Engineer: What is the target?

Analyst: A bacterial protein containing a Ner winged helix-turn-helix DNA-binding domain. The site combines a strand near its N-terminus with neighboring helices and loops.

Engineer: The target sequence is: MDKCQVVDIPSDLEKKREWIKYMLKIQGLSLAALGRKHKTSRQVVSTALYKPSPRWEHEIATALGMKPSEIWPERYDEEYEISLRHKEAS

The starting nanobody, numbered sequentially along its chain, is: QVQLQESGGGLVQAGGSLRLSCAASGRTDGIYSMGWFRQAPGTEREFVAAINLLIDTTYYADSVKGRFTISIDKAKNTVYLQMNSLKPEDTAVYYCAAFSRGSGRRIIIYWGQGTQVTVSS

Predicted structure:
């Protein structure tokens, strides 16, 4: 059996949302559990999956051992964002 | 590269206790979470308990809450699972897991070899 498993973050937004939920789940976590830890609802925490939410991006990323910019480069990396939007004026 | 060495499994009567240990060695500086999973024959591997070092929080499966306690000795990079009030349903191979930050945008999950826990009625 393999003693090691490498897990990459999907670039497709819907797959990335599912990846986040799955990676939390396999560590015994969830968006709801993070909400309880910070005395807020699952819905508030889940906002980060759909739109910029710096605080909850931080809490989710930290729980996964990453920086927010590594999970959501499109929200933080200006050059990455520009390359994704080929039609945007430079 | 991280190596995980489990110990402490064995045969115990229902109501008894066992303490599992898992020592991490190698490049451990990226490890942010360690925990335990278990797998009985014919079932999927299930989460038991974990500690996340970055948010200083422990988590337990509902089936073990109140009976199992996870702890860590950071100086030894060793996680422990104290299992009390054991039931036959706890019989499984227990695997240590370490979640580590990989290069780039990835997470690496390391697994131990497993240690058998058998709880007889």
């Amino acid at each position: 059996m393999d003693k090691c498993q490498v897990v990459d973050i999907p670039s497709d937004l819907e797959k990335k949302r599912e990846w986040i939920k799955y990676m939390l789940k396999i560590q015994g976590l969830s968006l709801a559990a993070l909400g309880r830890k910070h005395k807020t609802s699952r819905q508030v925490v889940s906002t980060a999956l759909y739109k910029p939410s710096p605080r909850w991006e931080h809490e989710i990323a930290t729980a996964l051992g990453m920086k927010p910019s590594e999970i959501w480069p499109e929200r933080y990396d200006e050059e990455y964002e520009i390359s994704l939007r080929h039609k945007e004026a430079s | 590269q991280v190596q995980l060495q489990e110990s402490g499994g064995g045969l115990v009567q229902a109501g008894g206790s066992l303490r599992l240990s898992c020592a991490a060695s190698g490049r451990t500086d990226g490890i942010y979470s360690m925990g335990w999973f278990r797998q009985a024959p014919g079932t999927e591997r299930e989460f038991v308990a974990a500690i996340n070092l970055l948010i200083d929080t422990t988590y337990y499966a509902d089936s073990v809450k109140g009976r199992f306690t996870i702890s860590i000795d950071k100086a030894k990079n060793t996680v422990y699972l104290q299992m009390n009030s054991l039931k036959p349903e706890d019989t499984a191979v227990y695997y240590c897991a370490a979640f580590s930050r990989g290069s780039g945008r990835r997470i690496i999950i390391y697994w131990g070899q497993g240690t058998q826990v058998t709880v007889s009625s």

Analyst: All structures and binding outcomes here are computed, not measured. Each mutant builds on the reference, the best design so far.

Engineer: What does Y32F do in the nanobody's CDR1? The tyrosine hydrogen-bonds to target Q27 and the L64 backbone, and lies against G65.

Analyst: Predicted affinity is higher, making this the reference. Phenylalanine stays against L64 and G65, while binder S33 and N52 gain hydrogen bonds to Q27. Removing the hydroxyl may free Q27 for these partners.

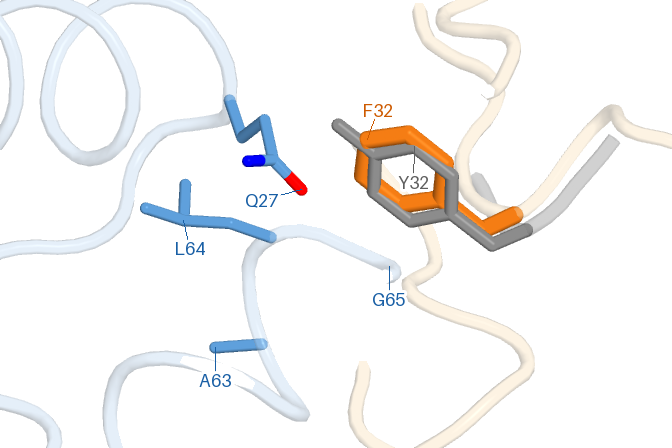
Y32F beside target Q27, A63, L64 and G65, with the old side chain gray, the new one orange and target residues blue. Each close-up shows one of several predicted models, with close polar atoms joined by dashes; the text follows the consensus of the predictions, so the two can differ.

Engineer: And S33T with L54N? Binder S33 hydrogen-bonds to target Q27; L54, in CDR2, only grazes target T62 and G65.

Analyst: The pair is predicted to strengthen binding, and both carry forward. Threonine keeps the Q27 bond, asparagine bonds to the T62 backbone, and binder F32 reaches target A63. The added hydrogen bond plausibly helps, though neither change is isolated.

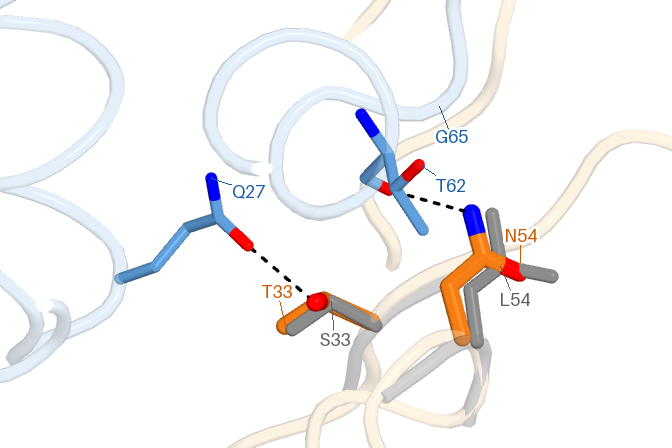
S33T and L54N near target Q27, T62 and G65.

Engineer: What about F99G in CDR3, where the ring rests on target I26 and Q27?

Analyst: Predicted affinity is far lower. Glycine makes no lasting contact, and binder T33 loses its Q27 bond. The ring probably both covers this helix and supports its neighbors.

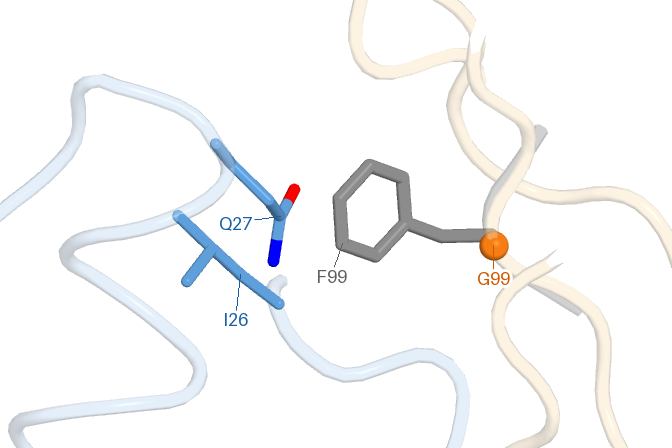
F99G beside target I26 and Q27.

Engineer: T57Q? That CDR2 threonine just brushes target K37.

Analyst: Predicted binding is essentially unchanged, so threonine stays. Glutamine lies against K37, but apparently that contact adds little.

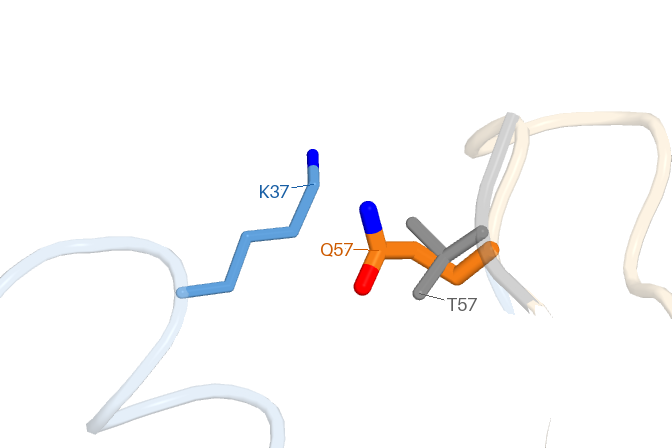
T57Q beside target K37.

Engineer: Suppose F32Y restores the hydroxyl on the ring contacting target A63, L64 and G65?

Analyst: That is expected to be a weaker binder. Tyrosine bonds to the L64 backbone but leaves A63, and binder I107 loses target W19 and L64. The hydroxyl seems to cost more in packing than it repays.

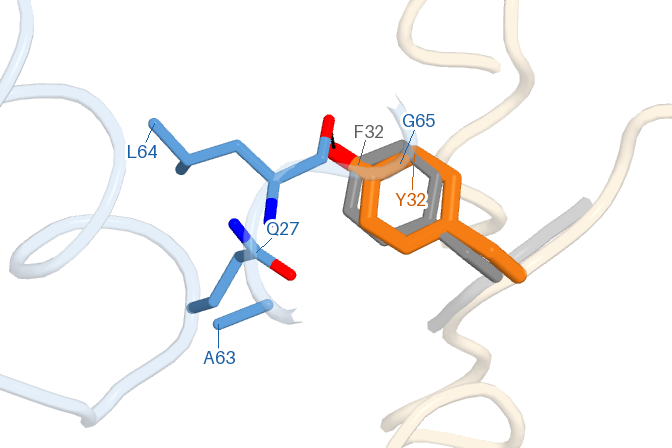
F32Y near target Q27, A63, L64 and G65.

Engineer: How about I107V with I109N? These CDR3 residues pair with the target backbone at V7 and Q5, respectively, and I107 also contacts target W19, M23 and L64.

Analyst: The combination is computed to be strongly unfavorable. Both backbone bonds survive and asparagine touches Q5, but valine retains only M23 of those three. Lost nonpolar contact or the new polar group could be responsible; this mutant cannot separate them.

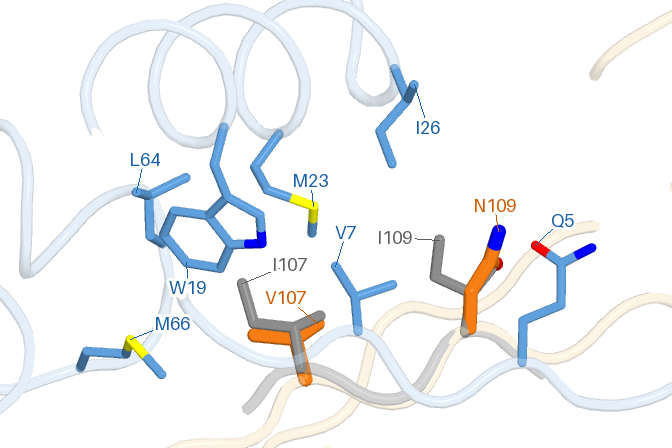
I107V and I109N with target Q5, V7, W19, M23 and L64.

Engineer: And I107Y, replacing that isoleucine against target W19, M23 and L64?

Analyst: It is much less likely to bind, by the model. Yet tyrosine keeps those contacts, adds target M66 and bonds to the L64 backbone. The contacts don't explain the result, though the ring may crowd the site.

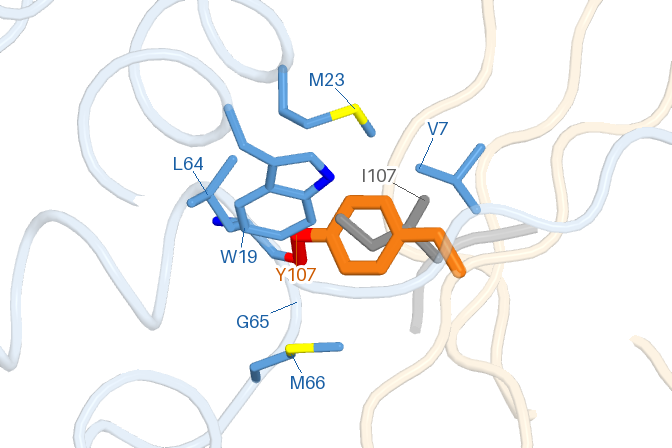
I107Y among target V7, W19, M23, L64 and M66.

Engineer: What of N52M with R106H? Binder N52 hydrogen-bonds to target Q27 and the A63 backbone; R106 forms a salt bridge with target D8.

Analyst: Together they are predicted to weaken binding greatly. Methionine merely touches A63, histidine contacts target V6 and D8 without the bridge, and binder N54 leaves target T62. Losing polar partners probably matters, but either change could dominate.

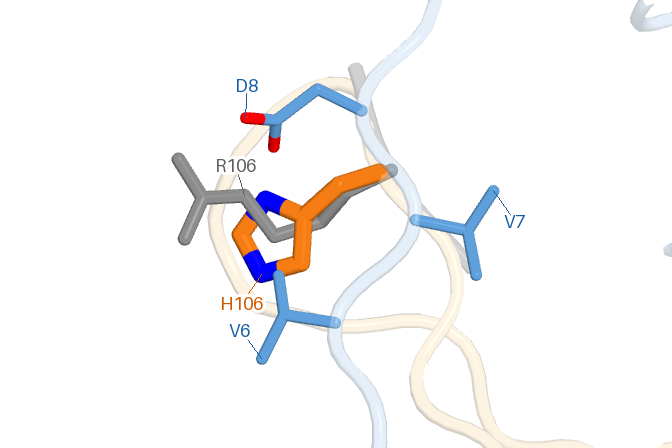
R106H beside target V6, V7 and D8.

Engineer: F32M, swapping the ring on target A63, L64 and G65 for a flexible chain?

Analyst: Predicted affinity is much lower. Methionine reaches only G65, and binder N52 loses its bond to target Q27. A flat, rigid ring appears to fit this patch better.

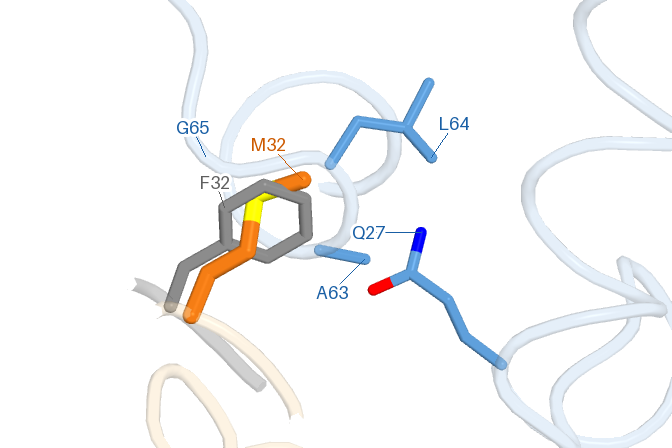
F32M near target Q27, A63, L64 and G65.

Engineer: Y59F with I107A? Binder Y59, in CDR2, lies on target G28 and L29, and I107 on target W19, M23 and L64.

Analyst: The model finds binding about equally likely, so the reference stands. Phenylalanine keeps the tyrosine's contacts, alanine keeps only the backbone bond to target V7, and binder I109 gains target I26. Unless the changes offset each other, isoleucine's packing is dispensable, so lost contact alone is a doubtful explanation for the valine mutant.

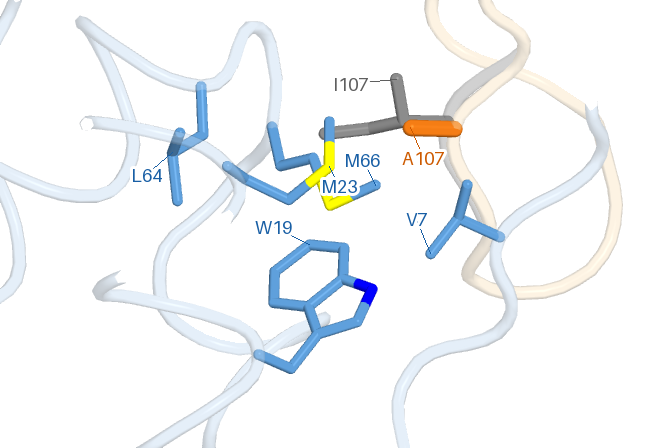
I107A with target V7, W19, M23, L64 and M66.

Engineer: Then I107F, at the same spot against target W19, M23 and L64?

Analyst: This is expected to be a far weaker binder. The ring touches target V7 and M23 but misses W19 and L64. With tyrosine also disfavored, aromatic bulk seems ill-suited here.

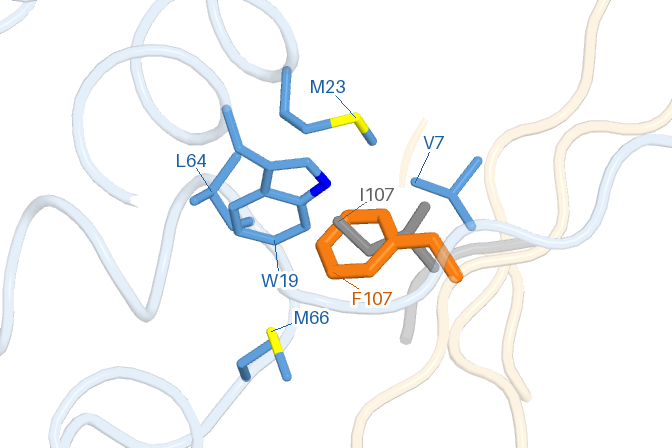
I107F with target V7, W19, M23, L64 and M66.

Engineer: What if F32Y accompanies T57I? Binder F32 contacts target A63, L64 and G65, while T57 hardly reaches target K37.

Analyst: That is computed to be highly unfavorable. Tyrosine trades A63 for target Q27 and bonds to the L64 backbone; isoleucine meets K37. F32Y alone costs less, so isoleucine may add a penalty that its contacts don't explain.

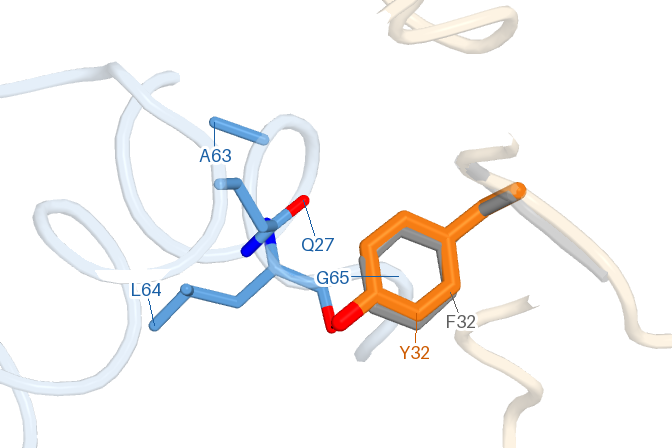
F32Y with target Q27, A63, L64 and G65.

Engineer: Y59S, removing the ring that lies on target G28 and L29?

Analyst: By the model it is more likely to bind, and it becomes the reference. Serine hydrogen-bonds to the G28 backbone, and binder I55 takes up L29. A short polar side chain may let CDR2 settle closer to this loop.

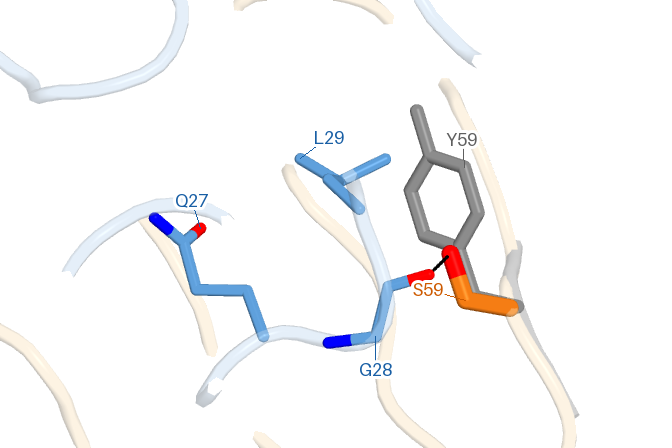
Y59S beside target Q27, G28 and L29.

Engineer: And I109L? The isoleucine touches target Q5 and pairs with its backbone.

Analyst: Predicted affinity stays about level, and isoleucine remains. Leucine keeps the backbone bond but loses the packing, suggesting the strand pairing matters more than the side chain's exact shape.

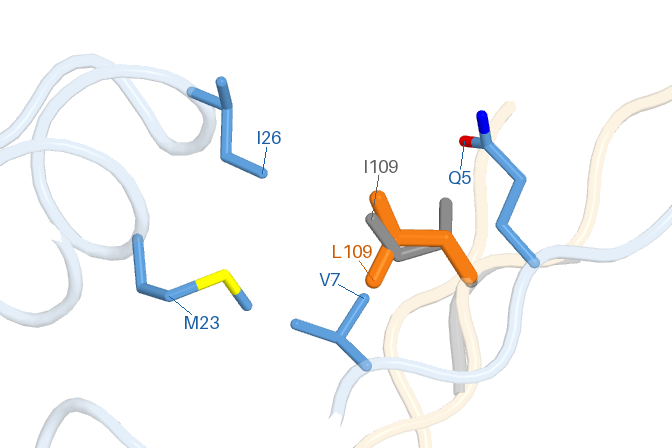
I109L near target Q5, V7, M23 and I26.

Engineer: N52T with R101F? Binder N52 bonds to target Q27 and A63, and R101, in CDR3, forms a salt bridge with target E70.

Analyst: Predicted affinity is far lower, and the model cannot place the nanobody reliably, so new contacts are unknown. Phenylalanine cannot form a salt bridge and threonine has a shorter reach, but the blame cannot be divided.

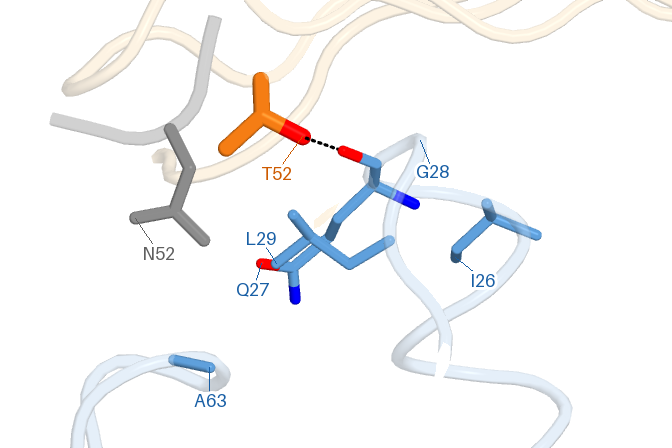
N52T near target I26, Q27, G28, L29 and A63.

Engineer: What about T33L, where threonine hydrogen-bonds to target Q27?

Analyst: It is predicted to weaken binding sharply. Leucine touches Q27 without bonding, while binder N54 and I55 lose target T62 and L29, respectively. A larger side chain with no hydroxyl probably unsettles nearby CDR2.

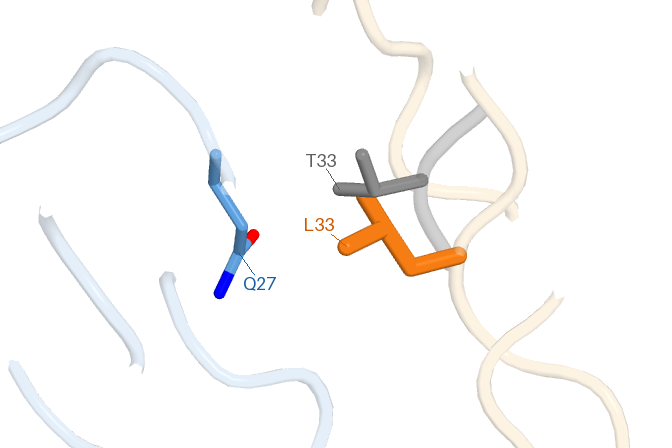
T33L beside target Q27.

Engineer: Which design is best overall?

Analyst: The one carrying Y32F, S33T, L54N and Y59S. It has a confidently modelled interface and is expected to be a much stronger binder than the start.

Its sequence is: QVQLQESGGGLVQAGGSLRLSCAASGRTDGIFTMGWFRQAPGTEREFVAAINLNIDTTSYADSVKGRFTISIDKAKNTVYLQMNSLKPEDTAVYYCAAFSRGSGRRIIIYWGQGTQVTVSS

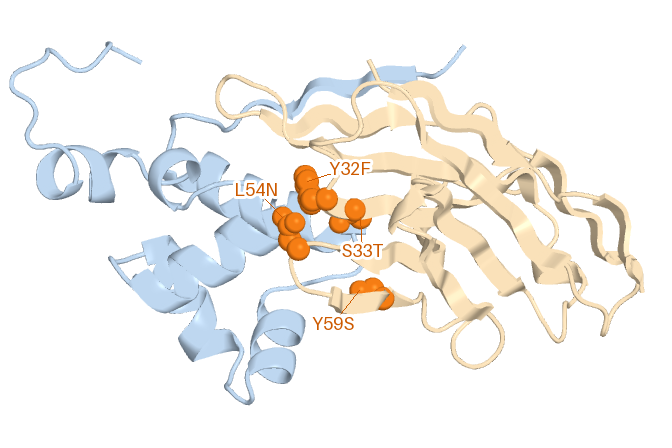
The final complex, with the target pale blue, the binder pale orange and side chains differing from the start as orange spheres.

Engineer: So what does this target want from a binder?

Analyst: The predictions favor a backbone that pairs with the target's N-terminal strand through binder positions 105, 107, 109 and 111. They favor phenylalanine at binder 32, against target A63 to G65, and at 99, over target I26 and Q27. Compact polar side chains suit the rest of that face: binder T33 and N52 for target Q27, and N54 and S59 for the target backbone at T62 and G28. Binder R101 and R106 complement target E70 and D8, although they, like N52 and N54, are never changed alone.

The predictions argue against aromatics at binder 107, tyrosine or methionine at 32, leucine at 33 and glycine at 99. Extra contacts alone do not guarantee higher predicted affinity.